# Editing a nanobody against the sulfur reduction protein DsrE

The starting design is a nanobody that sits against DsrE, a sulfur reduction protein from Chloroflexota, using all three CDR loops and part of its framework. Every structure here is predicted, and every change in binding comes from a model's scoring rather than from measurement.

Target sequence: MESVLMLINSAPSSVNTQRAGQLARTLHEQGQAVSLFLLQDGVLAALKDEAALRDLPREIACYALSEDLTLRGFTPLKVREQVQVANYTRLVALFDQHTRVIGAL

Starting nanobody: EVQLVESGGGLVQPGGSLRLSCAASGRWDSIDFVGWFRQAPGKGRELVASIWMSDGSTYYPDSVEGRFTISRDNAKRMVYLQMNSLRAEDTAVYYCAALGGVSGPDYHLYWGQGTQVTVSS

Backbone model:
């Protein structure tokens, strides 16, 4: 069984972020475990007012890098309940927990 | 494939400075991110500096901000960590890590072997 960590560093309105969401759904429908990790401008998709990536299956775990949120002036209180705020230590652990890491970078 | 080799660690007195180097070999142009991590005995690894290669943006946790500076020299395939005003609590093994593309959409996190930094009187 394959587990995929998808790194998303593009703003929510970008084509890359839209394509990442489509790929995540497709991999999930094929029976793979999928996690999303939002970093750089990708963390903006984690915000409560942001519509991007909201319609994905609940089984797809979603993380946002706390360091990048802090750099952009956001606290964890601004992040959607469904998104886990995670630091670089957690990101490193997620690399070890997934059989494949792919970038929508 | 990327290989990372750290150097520049050593013994230094409190208040002193060290400059760590991370030499990359292999596919430098595929590296998107470099971070310096440290690990003290009995503790987990923590990030102390990072740089994104696309826009040069950097990050430092509060514990080292104002004292540590990450920089790069793309021509030499080097990333540096300048550590000033060193304290005993900075004692740790320091690792550089690089996030780089491998093939198609795939990415890998590469690690160096680490270099010891000891701050003591």
């Amino acid at each position: 069984m394959e587990s995929v960590l998808m790194l998303i560093n593009s703003a929510p309105s970008s084509v890359n972020t839209q394509r990442a969401g489509q790929l995540a759904r497709t991999l999930h429908e094929q029976g793979q475990a999928v996690s999303l990790f939002l970093l750089q401008d990708g963390v903006l998709a984690a915000l409560k007012d942001e519509a991007a990536l909201r319609d994905l299956p609940r089984e797809i775990a979603c993380y946002a890098l706390s360091e990048d949120l802090t750099l952009r002036g956001f606290t964890p209180l601004k992040v959607r309940e469904q998104v886990q705020v995670a630091n670089y230590t957690r990101l490193v652990a997620l690399f070890d927990q997934h059989t494949r890491v792919i970038g929508a970078l | 494939e990327v290989q990372l080799v750290e150097s520049g660690g050593g013994l230094v007195q409190p208040g002193g400075s060290l400059r760590l180097s991370c030499a990359a070999s292999g596919r430098w142009d595929s590296i998107d991110f470099v971070g310096w991590f440290r690990q003290a005995p009995g503790k987990g690894r923590e990030l102390v500096a990072s740089i994104w290669m696309s826009d040069g943006s950097t990050y430092y946790p509060d514990s080292v901000e104002g004292r540590f500076t990450i920089s790069r020299d793309n021509a030499k395939r080097m990333v540096y960590l300048q550590m000033n005003s060193l304290r005993a609590e900075d004692t740790a093994v320091y690792y550089c890590a690089a996030l780089g593309g491998v093939s198609g959409p795939d990415y890998h996190l590469y690690w160096g072997q680490g270099t010891q930094v000891t701050v003591s009187s």

Numbering runs sequentially along each chain, without an antibody scheme. In CDR3, binder Pro105 and Tyr107 make backbone hydrogen bonds with target Gly103 and Val101, while binder Asp106 forms a salt bridge with target Arg100. Binder Phe33, Phe37, Leu47, Leu99, Leu109 and Trp111 together cover a helical patch of target Tyr88, Val92 and Phe95. In CDR2, Trp52 rests on target Leu39 and Gln40, and Tyr59 on target Glu67. Each mutant is built on the running best, initially this design.

1. What does G101R/Y107I do? Binder Gly101 has no lasting contact, while Tyr107 lies against target Gly103 and Leu105. Predicted binding is improved, and both edits enter the running best. Ile107 keeps those contacts and the backbone bond, and adds target Leu7, Phe95 and Ile102, although binder Leu99 lets go of Leu7. Binder Arg101 finds no steady partner, so the branched isoleucine, fitting among hydrophobic groups, seems the likelier contributor, but the edits are not tested apart.

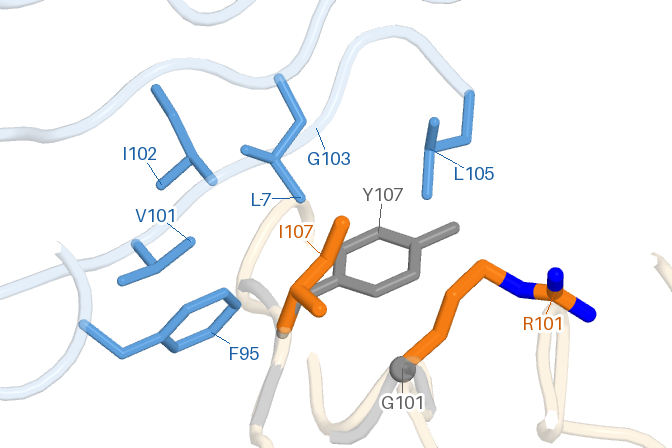
Y107I and G101R with target Leu7, Phe95, Val101, Ile102, Gly103 and Leu105, with old side chains gray, new ones orange and target residues blue. These views use one predicted model apiece and draw its polar contacts as dashes; some don't hold up in repeat predictions, and the text doesn't count them.

2. How does W52M/D106R fare? Binder Trp52 covers target Leu39 and Gln40, and Asp106 pairs with target Arg100. This mutant is far less likely to bind, by the model, which cannot place it reliably. Facing one arginine with another probably turns attraction into repulsion, and methionine lacks tryptophan's broad ring.

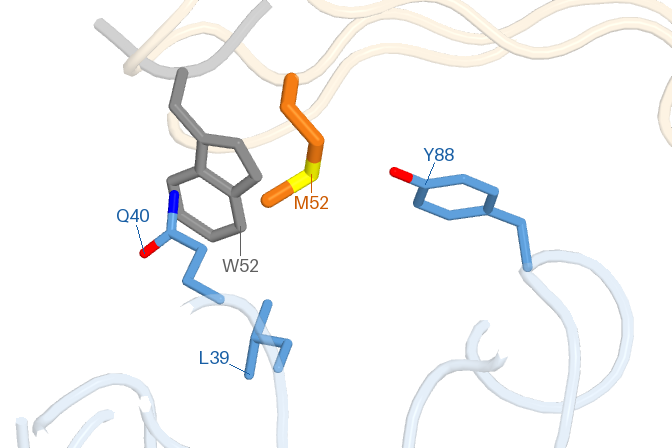
W52M beside target Leu39, Gln40 and Tyr88.

3. What about Y59N/D106K? Binder Tyr59 leans on target Glu67, and Asp106 offers its negative charge to target Arg100. The modelled interaction gets much weaker, and no dependable arrangement emerges. Lysine may cause the same charge conflict as arginine, while the shorter asparagine may fail to reach Glu67.

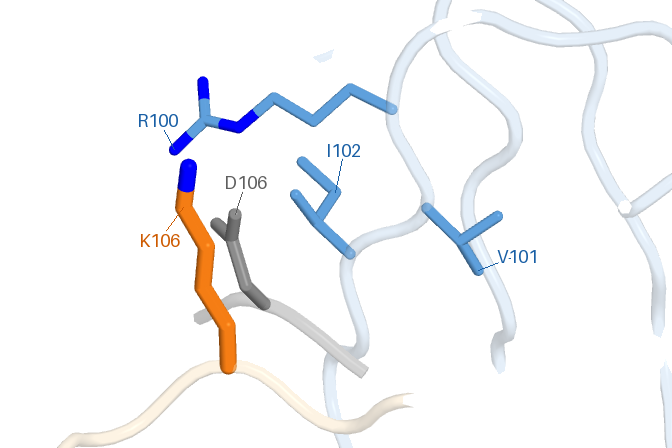
D106K, laid onto the earlier design's pose, near target Arg100, Val101 and Ile102.

4. What happens with S50H/Y59D? In CDR2, Ser50 only grazes target Tyr88, and Tyr59 meets target Glu67. The result is inferior to the running best by the score. His50 now presses against Tyr88, but Asp59 has no stable contact. Losing the ring and putting an acid near a glutamate plausibly outweighs anything the histidine adds.

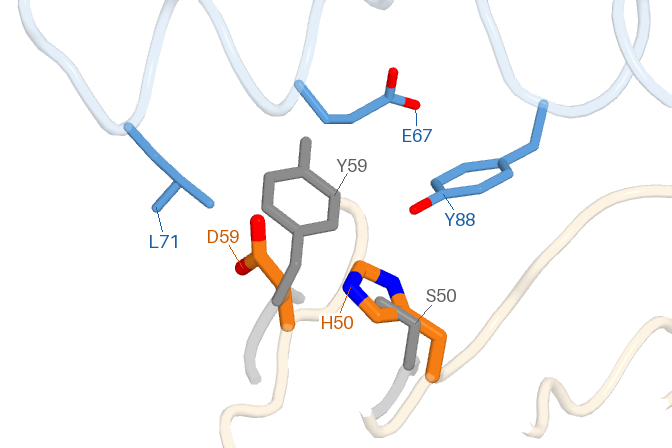
Y59D and S50H with target Glu67, Leu71 and Tyr88.

5. Does D32E/I107F change the picture? Asp32 in CDR1 touches target Leu105, and binder Ile107 nestles among target Leu7, Phe95, Ile102, Gly103 and Leu105. Predicted binding is sharply reduced. Without a trustworthy structure the cause is uncertain, but both side chains grow, and a rigid phenyl ring may not fit where isoleucine does.

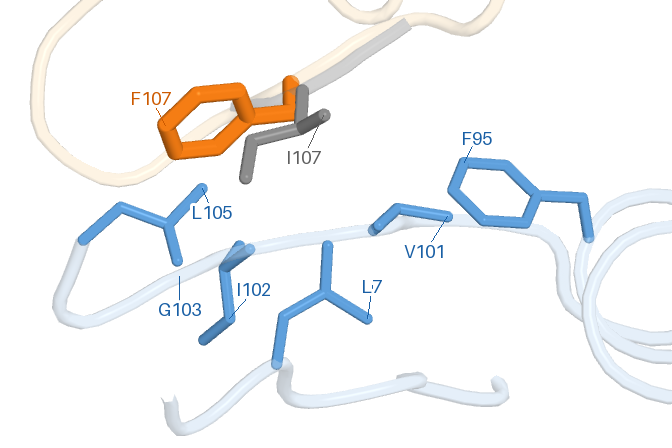
I107F among target Leu7, Phe95, Val101, Ile102, Gly103 and Leu105.

6. What comes of V102T/P105L? Binder Val102 makes no consistent contact, while Pro105 sits on target Ile102 and bonds to the backbone of target Gly103. The modelled interaction gets stronger, and both edits are carried forward. Binder Leu105 keeps proline's partners and Thr102 gains none, so the contacts do not explain the gain. A less constrained loop is one possibility.

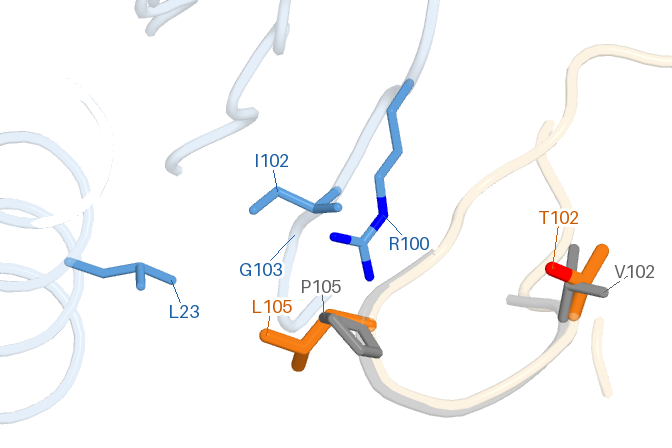
P105L and V102T with target Leu23, Arg100, Ile102 and Gly103.

7. How does the interface respond to L99E/L109D? Both binder leucines touch target Phe95, and Leu109 also reaches target Val92. The mutant is far inferior by the score, with no reliable placement on the target. The probable reason is that two acids would have to shed their water against a hydrophobic surface offering no compensating charge.

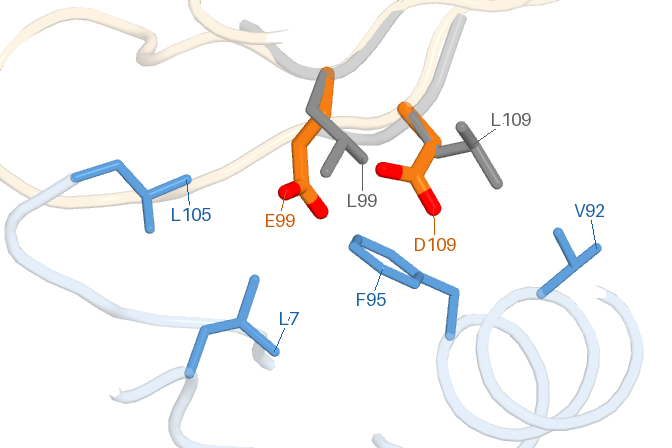
L99E and L109D, laid onto the earlier design's pose, with target Leu7, Val92, Phe95 and Leu105.

8. What is the effect of L105F/L109V? Binder Leu105 rests on target Ile102, and Leu109 spans target Val92 and Phe95. Predicted binding is greatly reduced. Phe105 retains the backbone bond but leaves Ile102, and Val109 reaches only Phe95. Binder Ile107 also loses target Leu7 and Phe95, though Tyr59 picks up target Tyr88. Both replacements are hydrophobic, which suggests that shape matters too.

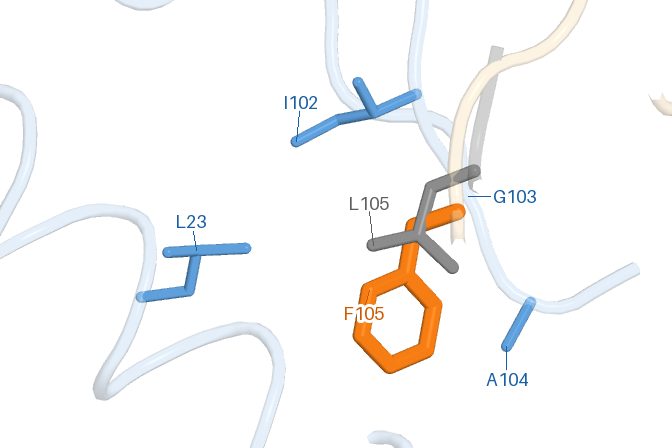
L105F near target Leu23, Ile102, Gly103 and Ala104.

9. Where does L105Q/D106Q lead? Binder Leu105 contacts target Ile102 and Gly103, next to the salt bridge between Asp106 and target Arg100. By the model, this mutant is much less likely to bind, and its position is unresolved. Neutral glutamine cannot replace the charge pairing at 106, which may account for part of the loss.

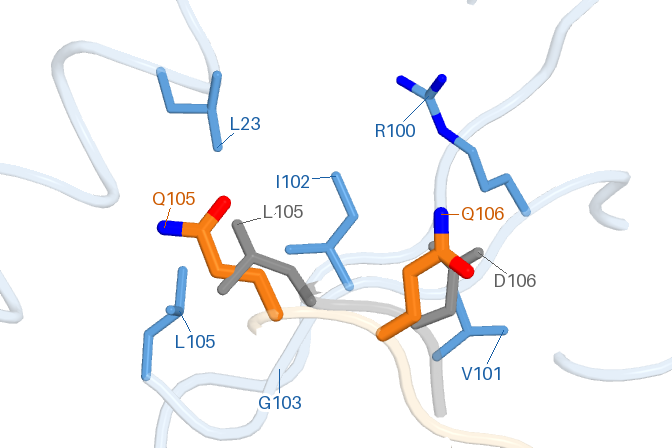
L105Q and D106Q with target Leu23, Arg100, Val101, Ile102, Gly103 and Leu105.

10. What does L99F/D106P bring? Binder Leu99 lies against target Phe95, and Asp106 holds target Arg100. The modelled interaction gets weaker. Phe99 reaches target Leu7 and Leu91 as well as Phe95, but Pro106 merely brushes target Val101 and Ile102. Binder Leu105 loses both its packing and its backbone bond, and Asp32 parts from target Leu105. Proline may distort the loop besides removing the salt bridge.

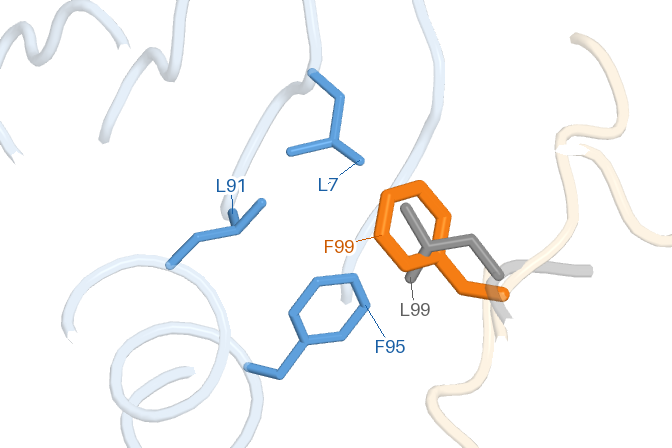
L99F beside target Leu7, Leu91 and Phe95.

11. How does D106E/I107W compare? Binder Asp106 pairs with target Arg100, and Ile107 occupies the patch around target Leu7, Phe95 and Ile102. By the score it is far inferior, and the model settles on no convincing complex. The negative charge survives, so tryptophan's bulk, glutamate's extra length, or both could be responsible.

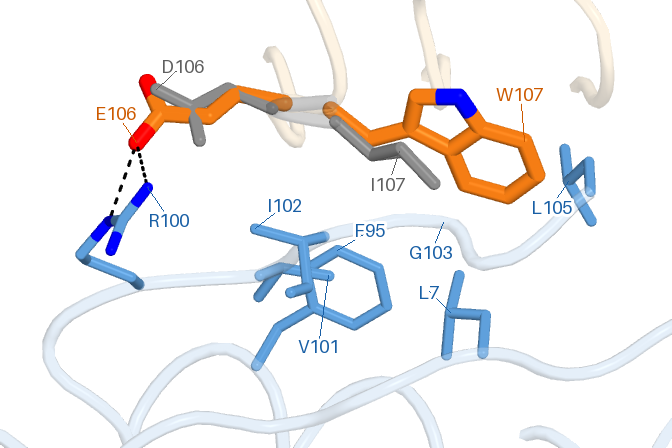
I107W and D106E with target residues including Leu7, Phe95, Arg100 and Ile102.

12. What follows from L99I/H108K? Binder Leu99 presses on target Phe95, which His108 only skims. This mutant is more likely to bind, by the model, and becomes the running best. Ile99 and Lys108 meet Phe95 much as their predecessors do, leaving the improvement without a clear explanation in the contacts.

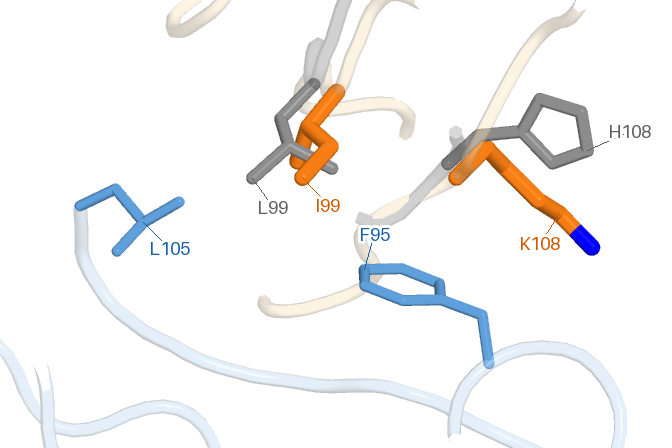
L99I and H108K near target Phe95 and Leu105.

13. How does F33Y/D106Y turn out? Phe33 in CDR1 sits against target Tyr88, and binder Asp106 bridges to target Arg100. Predicted binding is strongly reduced. Tyr33 stays on Tyr88, which gains binder Tyr59 as a neighbour and loses Phe37. Tyr106 lies along target Arg100 and Ile102, but that packing appears to be a poor substitute for the salt bridge.

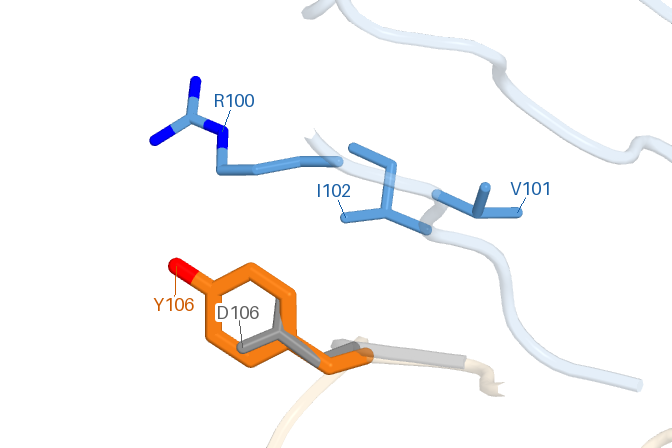
D106Y beside target Arg100, Val101 and Ile102.

14. What does W52Y/Y59R do in CDR2? Trp52 spans target Leu39 and Gln40, and Tyr59 touches target Glu67. The mutant is inferior by the score. Tyr52 keeps Gln40 and hydrogen bonds to target Tyr88 but gives up Leu39. Arg59 lies against target Glu67 and Leu71 with no salt bridge evident. The lost aromatic surface may be worth more than these additions.

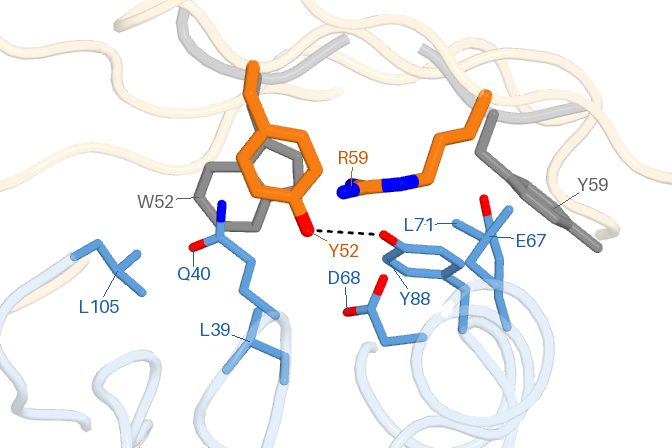
W52Y and Y59R with target residues including Leu39, Gln40, Glu67, Leu71 and Tyr88.

15. What happens under Y59G/L105E? Binder Tyr59 rests on target Glu67, and binder Leu105 on target Ile102. The model rates this mutant less likely to bind. Gly59 has no persistent contact, and Glu105 keeps only the backbone bond to target Gly103. Either loss of packing could explain the decline.

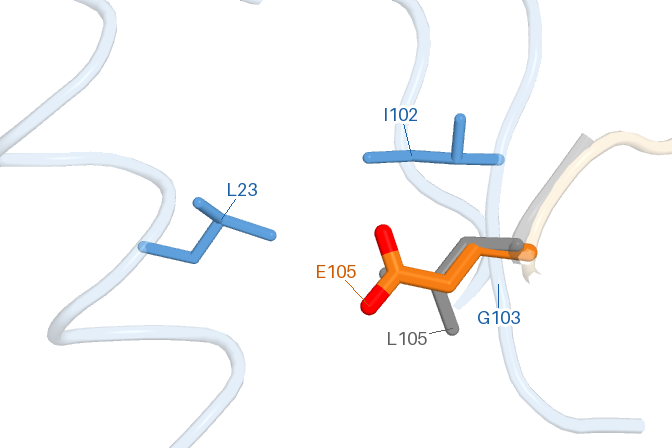
L105E near target Leu23, Ile102 and Gly103.

16. How does D32G/L105E fare? Binder Asp32 touches target Leu105, while binder Leu105 meets target Ile102 and Gly103. Predicted binding is essentially unchanged, so the running best stays. Gly32 and Glu105 make only glancing contacts, but new ones may compensate: binder Trp52 hydrogen bonds to target Tyr88, Ile99 reaches target Leu105, and Arg101 bonds to the backbone of target Gly103. Since L105E is tolerated here, Y59G looks the likelier cause of the previous mutant's decline.

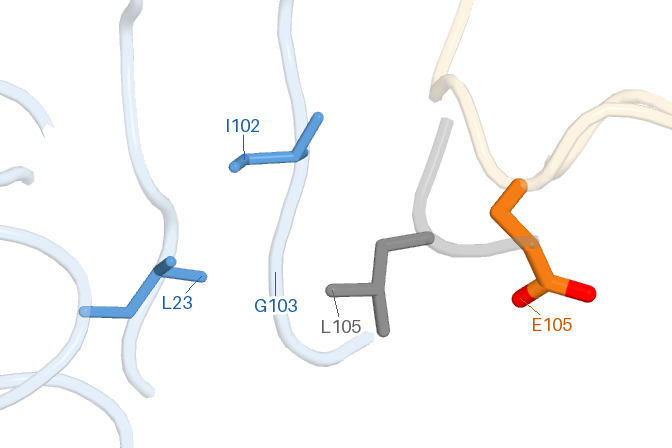
L105E shown with target Leu23, Ile102 and Gly103.

The best design overall is mutant 12, carrying L99I/G101R/V102T/P105L/Y107I/H108K, all in CDR3. It is far superior to the start by the score, and its interface is predicted with confidence.

Final nanobody: EVQLVESGGGLVQPGGSLRLSCAASGRWDSIDFVGWFRQAPGKGRELVASIWMSDGSTYYPDSVEGRFTISRDNAKRMVYLQMNSLRAEDTAVYYCAAIGRTSGLDIKLYWGQGTQVTVSS

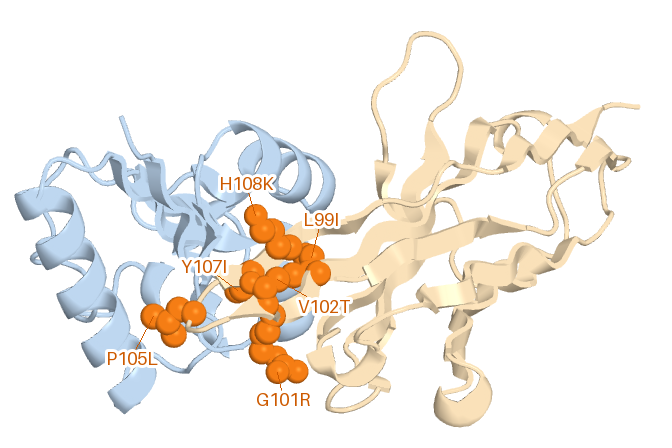
The whole final complex, with the target pale blue, the binder pale orange and side chains that differ from the start as orange spheres.

For this target, the predictions favor a CDR3 that runs alongside the target stretch from Arg100 to Gly103, held by backbone hydrogen bonds from binder positions 105 and 107. They favor aspartate at 106, opposite target Arg100, and a compact, branched isoleucine at 107. Every mutant replacing Asp106 loses ground, as do those putting phenylalanine or tryptophan at 107, although each carries a second edit that may share the blame. Leucine suits binder position 105, but is not indispensable.

Over target Tyr88, Val92 and Phe95, the predictions favor hydrophobic cover from binder Ile99 and Leu109, alongside Phe33 and the framework's Phe37, Leu47 and Trp111. In CDR2 they favor keeping the aromatic Trp52 and Tyr59. The binder changes to avoid, by the model, are positive charge or proline at 106, acids at 99 and 109 together, and swaps that crowd position 107 or shorten the side chains at 59 and 109.